# Helices on a Carrier Protein: Mutations Across One Interface

The surface in question is a mostly greasy patch on a small helical protein, with charged residues around its edge. The target is a phosphopantetheine-binding protein from Mycobacteriaceae, and the binder is a 70-residue minibinder. Proteins of this family carry a phosphopantetheine arm attached to a serine.

Target sequence: NGKLDKRALPAPEYEDAGGDYRAPASAVEEILAGIYAQVLGVERVGVDDSFFDLGGDSLSAMRLIAAVNAGLDAGLSVRALFEAPTVAQLAPRVGAGGGGLEPLRPVD

Starting binder sequence: SPFLSPAERRRERRFRAFVRSAFRVVDLLGREKGRSPEVVRLAKRILREAERRGPDAFHDAYEAVYHALN

Co-folded model of the target and the binder:
């Protein structure tokens, strides 16, 4: 069923490999990207990739939040993930929400 | 709506997809945790009422319902 094939045919490689992927730049971003990848079942996650664009849904959102809160001693909510769906957006909220890692910068 | 920006339309589509998935999760948890049909119906009513109030209310209600059923 070609209409359900998300590999867009042709699936052009018009962008270089670095154009779509931005690697984690901090320890928190590295850990988050790893948790995203594990929960979503993908090989890697760039820090600008939206959780929901990568196939995240309401169930995987709960799994992600549980893993992040347990692993980083964070107090994240489902609302926080919806407001900040990328690793780059969510990372600043990890420290502001409840303790554990000291935040590099408060999220307003 | 013709007055929504592209970003607002994307956010709306994402929210609606989240809502659909949330109702599927309630059914899943009801089945897997042996919750009565009455409890599952109550959970769904709570989510529908929260949906009418908007995305923030829905996300909060879903999180509460998830933990209550799980």

On the target, F52, L59, A61, M62, V78 and F82 supplied the greasy surface. S58 offered hydrogen bonds, D53 and E83 brought negative charge, and R79 brought positive charge. The binder covered this patch with helix 1 and helix 3.

Structures and outcomes alike were computed, not measured: they are likely, but no experiment has confirmed them. Each trial changed the working design, meaning the best one so far, and a change was carried forward only if it was predicted to improve on it.

## Trial 1: F18T and Y66L

This trial paired F18T in helix 1 with Y66L in helix 3. Predicted affinity decreased sharply, and the working design stayed as it was. In the binder, F18 had rested against the target's F52, S58 and V78, while Y66 had covered M62. With both mutations in place, the model could not settle on a reliable docked position. Threonine is smaller and more polar than phenylalanine, which probably suits a greasy site less well, but the pair cannot be separated.

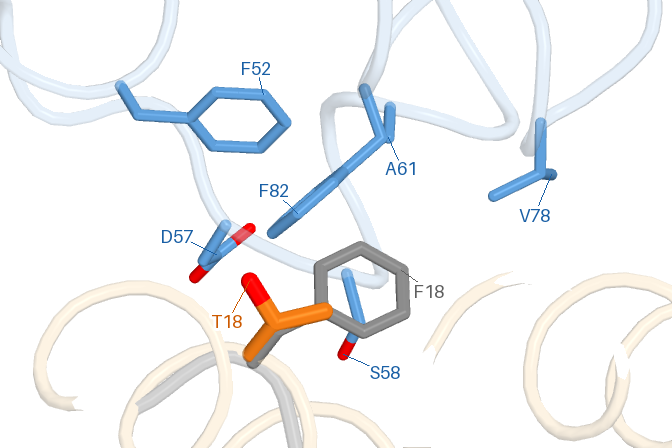
Close-up of F18T laid onto the earlier design's pose, with the old side chain in gray, the new one in orange and target residues F52, D57, S58, A61, V78 and F82 in blue. These views use one predicted model apiece and draw its polar contacts as dashes; the text counts only contacts that most of the models share.

## Trial 2: Y62F and Y66I

Two helix 3 tyrosines changed here, through the mutations Y62F and Y66I. Together they were predicted to be strongly deleterious, so neither was kept. The side chain of Y62 had hydrogen-bonded to the backbone of the target's S58 and lain against S58 and M62; Y66 had also touched M62. Phenylalanine has no hydroxyl with which to make that hydrogen bond, a plausible part of the loss. No trustworthy pose emerged, and the share owed to Y66I is unknown.

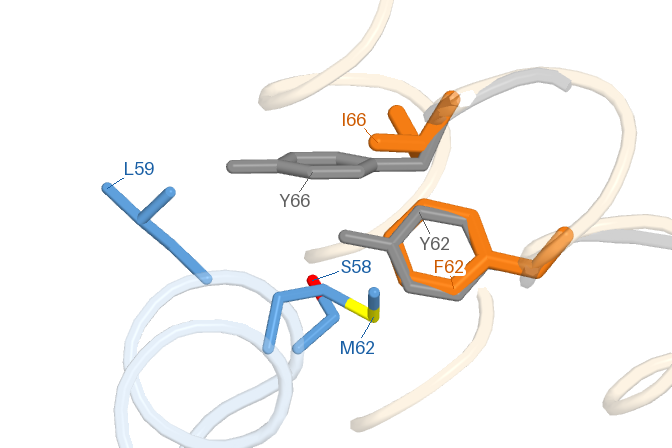
Close-up of Y62F and Y66I laid onto the earlier design's pose, with target residues S58, L59 and M62.

## Trial 3: E63Y

The single mutation E63Y, in helix 3, made the modelled interaction much weaker, and the working design was unchanged. E63 had sat against the target's S77 and V78, with its side chain hydrogen-bonded to the backbone of V78. Tyrosine is bulkier and carries no charge, so it may have been a poor replacement in that spot. The variant's placement was too uncertain to show what contacts, if any, took over.

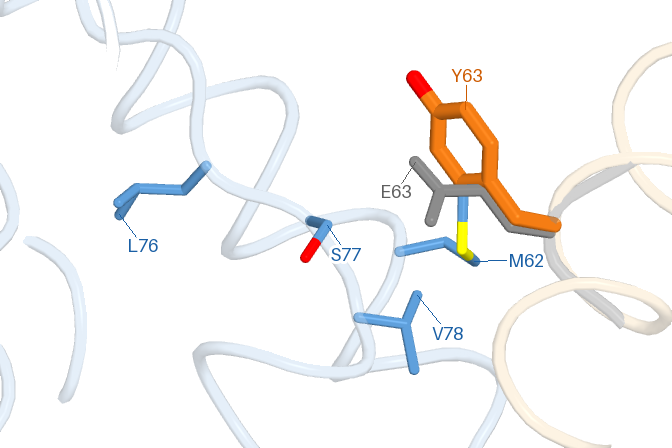
Close-up of E63Y laid onto the earlier design's pose, with target residues M62, L76, S77 and V78.

## Trial 4: F18N

F18N returned to helix 1, this time alone. Computed binding went down by a large margin, and F18 stayed. The phenylalanine had been in contact with the target's F52, S58 and V78. Asparagine is smaller and polar, and probably gives up much of what a greasy ring offers there. Because nothing else changed, this loss belongs to position 18 itself, though the model gave no dependable pose to inspect.

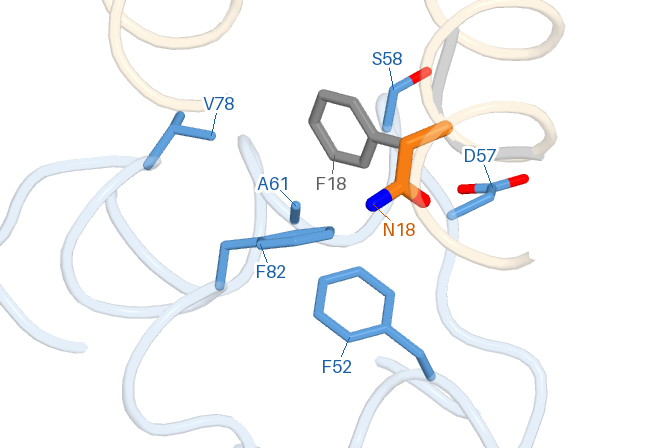
Close-up of F18N laid onto the earlier design's pose, with target residues F52, D57, S58, A61, V78 and F82.

## Trial 5: A22I and E63K

A22I in helix 1 was combined with E63K in helix 3. The combination was computed to be highly unfavorable and was not carried forward. A22 had made a hydrogen bond to the target's S58 through its own backbone, and E63 had used its side chain to bond to the backbone of V78. Lysine reverses the charge at 63, while isoleucine adds bulk at 22. Either could have hurt, but with no confident docking the trial does not say which did.

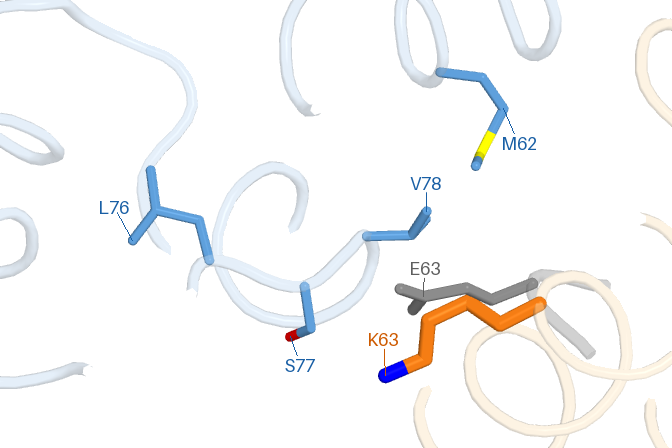
Close-up of E63K laid onto the earlier design's pose, with target residues M62, L76, S77 and V78.

## Trial 6: F18I and Y62W

Here F18I in helix 1 came together with Y62W in helix 3. Predicted affinity fell heavily, leaving the working design in place. F18 had touched the target's F52, S58 and V78; Y62 had lain against S58 and M62 and hydrogen-bonded to the backbone of S58. Isoleucine is greasy but lacks an aromatic ring, and tryptophan is larger than tyrosine. Those differences may matter, yet the modelled complex was too unsure to divide the blame.

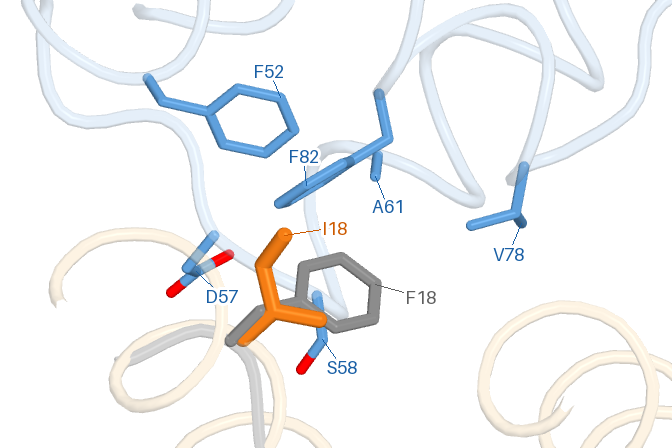
Close-up of F18I laid onto the earlier design's pose, with target residues F52, D57, S58, A61, V78 and F82.

## Trial 7: Y62F and Y66K

Y62F appeared again in helix 3, now beside Y66K. The pair was predicted to be deleterious, and by a wide margin; both tyrosines remained. As before, Y62 had bonded to the backbone of the target's S58, and Y66 had covered M62. The missing hydroxyl at 62 and a charged lysine facing a greasy methionine are both reasonable suspects. The model reached no firm pose, so neither can be singled out.

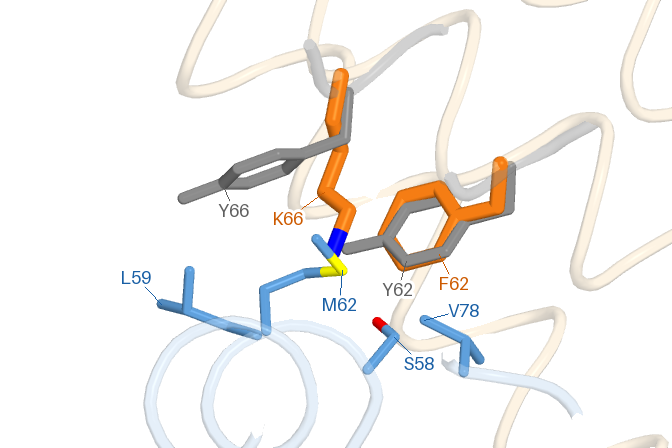
Close-up of Y62F and Y66K laid onto the earlier design's pose, with target residues S58, L59, M62 and V78.

## Trial 8: Y62K

Y62K tested that helix 3 position by itself. The modelled interaction became far weaker, and Y62 was retained. This tyrosine had combined two roles: contact with the target's S58 and M62, and a side-chain hydrogen bond to the backbone of S58. Lysine can still hydrogen-bond, but it has no aromatic ring and brings a charge, which probably fits less well beside M62. No reliable new contacts could be read.

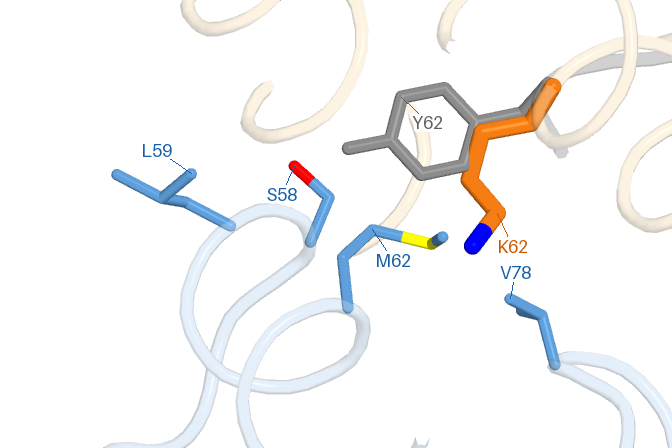
Close-up of Y62K laid onto the earlier design's pose, with target residues S58, L59, M62 and V78.

## Trial 9: R14L and A22K

Both mutations, R14L and A22K, fell in helix 1. Computed binding dropped steeply, and the working design kept its arginine and alanine. R14 had leaned on the target's F52 and F82 while forming a salt bridge with D53; A22 had made a backbone hydrogen bond to S58. Leucine gives up the salt bridge, and lysine puts a long charged chain where a small one had been. Without a settled pose, the cause remains open.

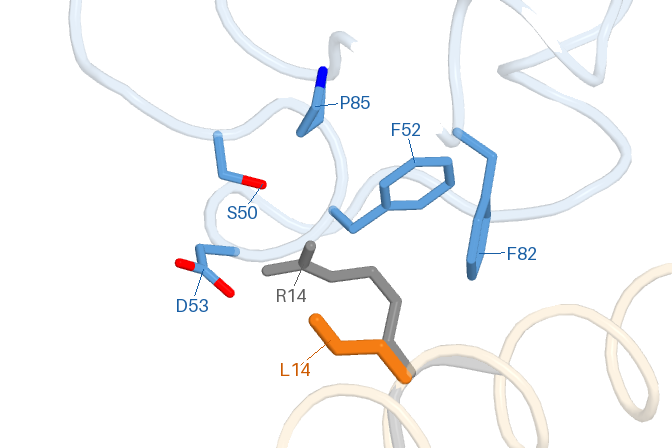
Close-up of R14L laid onto the earlier design's pose, with target residues S50, F52, D53, F82 and P85.

## Trial 10: R10Q and Y66N

R10Q in helix 1 joined Y66N in helix 3. This was computed to be very unfavorable, and neither change was adopted. R10 had held no steady contact with the target at this stage, whereas Y66 had rested on M62. Asparagine offers less greasy surface to that methionine, which makes it the likelier source of trouble, though the trial does not prove it. Again, the binder's placement was not predicted with confidence.

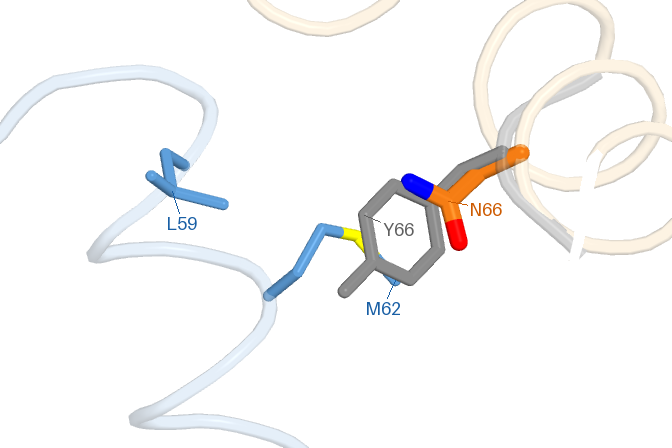
Close-up of Y66N laid onto the earlier design's pose, with target residues L59 and M62.

## Trial 11: R14I

R14I, a lone helix 1 mutation, raised predicted affinity greatly and became part of the working design. I14 kept the contacts with the target's F52 and F82 but lost the salt bridge with D53. Elsewhere, S21 of the binder lost a hydrogen bond to S58. The gain despite these losses suggests that a greasy side chain suits the two phenylalanines better than a charged one.

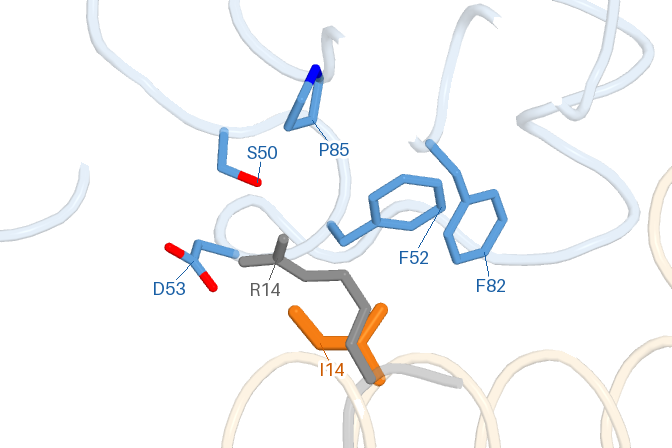
Close-up of R14I, with target residues S50, F52, D53, F82 and P85.

## Trial 12: H59W and H67R

Two helix 3 histidines changed, by H59W and H67R. Together they were predicted to be beneficial, a plain gain, and both were carried forward. W59 touched the same target residues as H59 had: V78, R79 and F82. H67 had only grazed M62, and R67 made no steady contact. In helix 1, R11 and F15 now met F82, while F18 lost its contact there and its backbone hydrogen bond to S58. Tryptophan's larger greasy surface may have helped, but the two mutations were not tested apart.

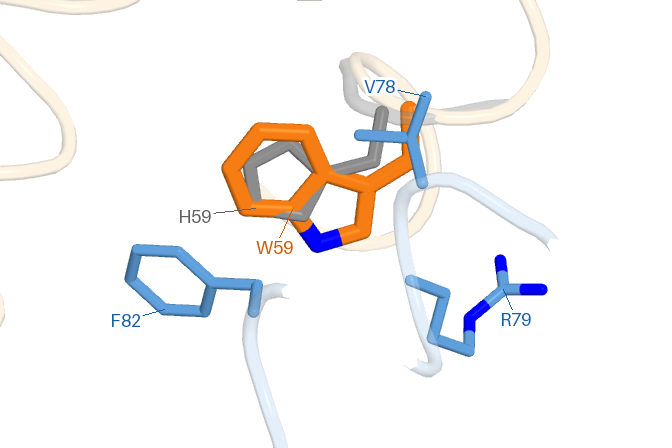
Close-up of H59W, with target residues V78, R79 and F82.

## Trial 13: F18W

F18W placed a larger aromatic ring in helix 1. It made the modelled interaction much weaker, so F18 stayed. This time the pose was readable. F18 had touched the target's F52, D57, S58, A61 and V78; W18 lost S58 and V78 from that set and reached F51, G56 and F82 instead. It also gained hydrogen bonds to S58 and G56, while S21 lost both of its own to S58. More contacts did not mean better binding here; tryptophan was probably too big for the site.

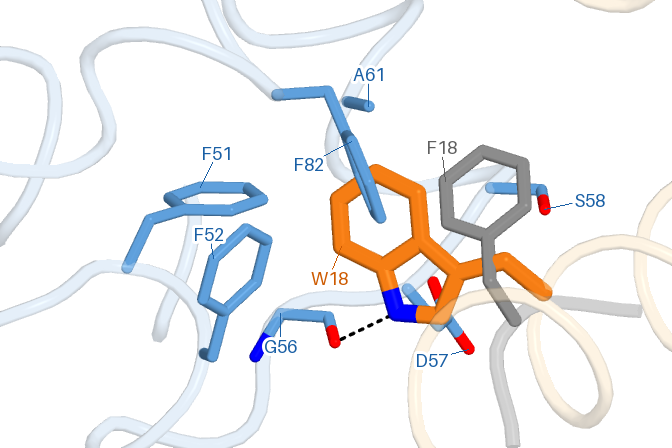
Close-up of F18W, with target residues F51, F52, G56, D57, S58, A61 and F82.

## Trial 14: I14W and F18L

I14W and F18L altered two neighboring contact points in helix 1. Predicted affinity decreased by a large amount, and the working design was untouched. I14 had covered the target's F52 and F82, and F18 had spanned F52, D57, S58, A61 and V78. The swap put a bulky ring at 14 and removed one at 18, so size may have been wrong at both places. The uncertain pose leaves that as a guess.

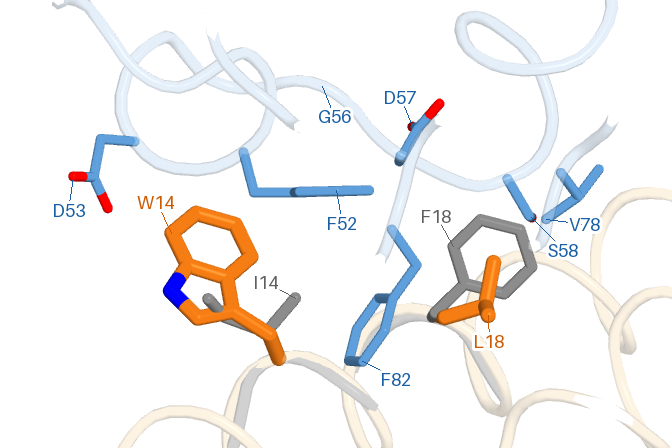
Close-up of F18L and I14W laid onto the earlier design's pose, with target residues F52, D53, G56, D57, S58, V78 and F82.

## Trial 15: F15Y and W59F

F15Y in helix 1 was paired with W59F in helix 3. Computed binding went up plainly, and both mutations entered the working design. F59 preserved the contacts with the target's V78, R79 and F82, while Y15 only skimmed F82, which F15 had touched more fully. F18 gained F82 and let go of A61. These small shifts do not clearly explain the improvement, and its source cannot be assigned to either mutation.

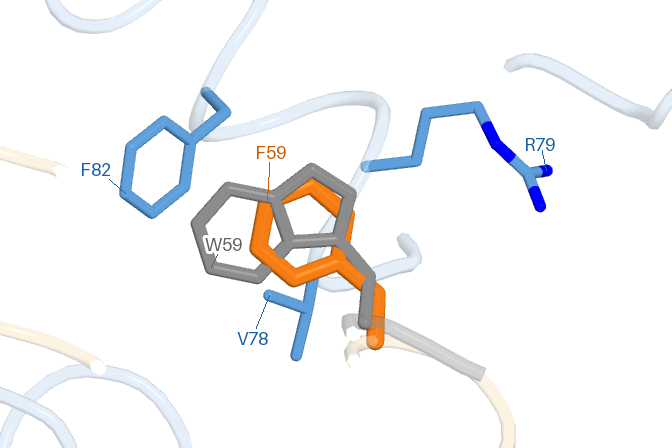
Close-up of W59F, with target residues V78, R79 and F82.

## Trial 16: R10Y and D56Y

R10Y in helix 1 and D56Y in helix 3 each replaced a charged residue with tyrosine. The result was predicted to be neutral, so the working design did not change. R10 had by now formed a salt bridge with the target's D53; Y10 touched D53 and hydrogen-bonded to it. D56 had paired with R79; Y56 still lay against R79 and gained a hydrogen bond to E83. The new polar contacts perhaps made up for the lost salt bridges.

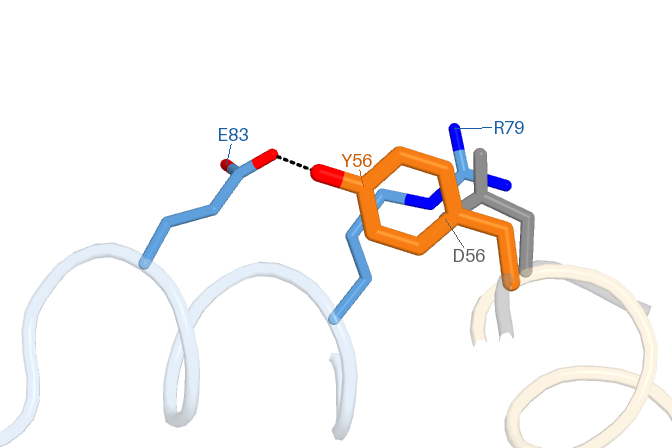
Close-up of D56Y, with target residues R79 and E83.

## Trial 17: F18Y

F18Y differs from the original by a single hydroxyl group. Even so, it was predicted to be severely deleterious, and F18 was kept. Y18 held on to the target's F52, D57, S58, V78 and F82 and added A61, but the backbone hydrogen bond from position 18 to S58 disappeared. The added polar group was probably unwelcome in largely greasy surroundings.

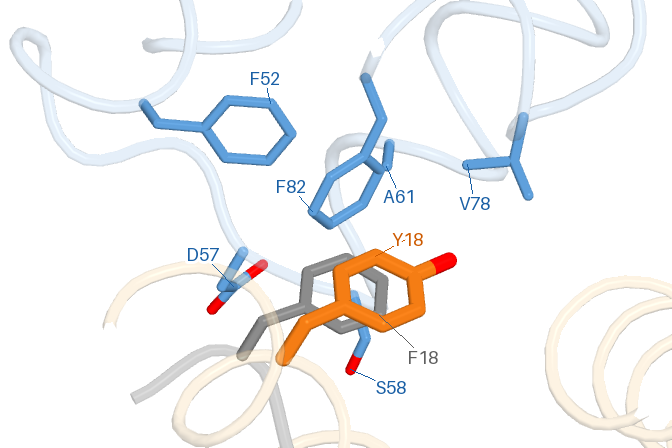
Close-up of F18Y, with target residues F52, D57, S58, A61, V78 and F82.

## The design that came out best

The best design overall was the one that emerged from trial 15, carrying R14I, F15Y, H59F and H67R relative to the start. Its predicted binding was far stronger than the starting design's, and its modelled pose was a confident one.

Final binder sequence: SPFLSPAERRRERIYRAFVRSAFRVVDLLGREKGRSPEVVRLAKRILREAERRGPDAFFDAYEAVYRALN

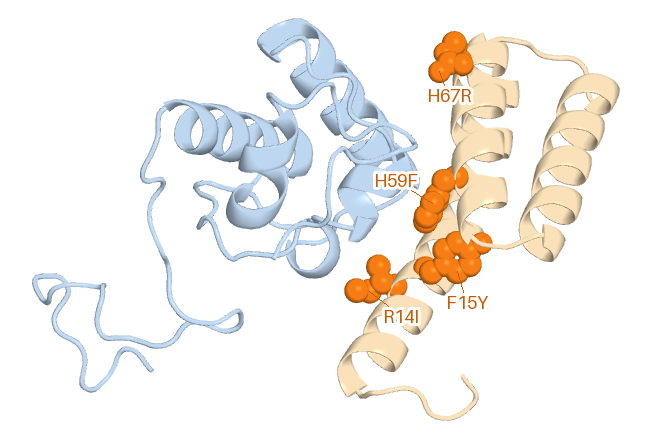
The whole final complex, with the target in pale blue, the binder in pale orange and the side chains that differ from the start shown as orange spheres.

## What this target wants from a binder

The predictions favor phenylalanine at position 18, against the target's F52, S58 and V78. Asparagine, tryptophan and tyrosine each failed there alone; threonine, isoleucine and leucine failed only in company. At position 14, isoleucine suited F52 and F82 better than arginine. Leucine and tryptophan remain unsettled there, since each was tested with another change.

Position 62 appears to need tyrosine, which covers M62 and bonds to the backbone of S58. Lysine alone was heavily unfavorable, and phenylalanine and tryptophan lost only within pairs. Glutamate is favored at 63, where it bonds to the backbone of V78: tyrosine failed alone, lysine alongside A22I. Keeping A22 and Y66 is the cautious choice, as every change to them came in a losing pair.

At position 59, an aromatic residue looks promising against V78, R79 and F82, although both gains involved a second mutation. Around the edge, R10 can pair with D53, and D56 and D60 with R79, but tyrosines at 10 and 56 together were predicted to do about as well. What the predictions warn against most clearly is polarity or extra bulk at position 18, and losing the tyrosine at 62 or the glutamate at 63.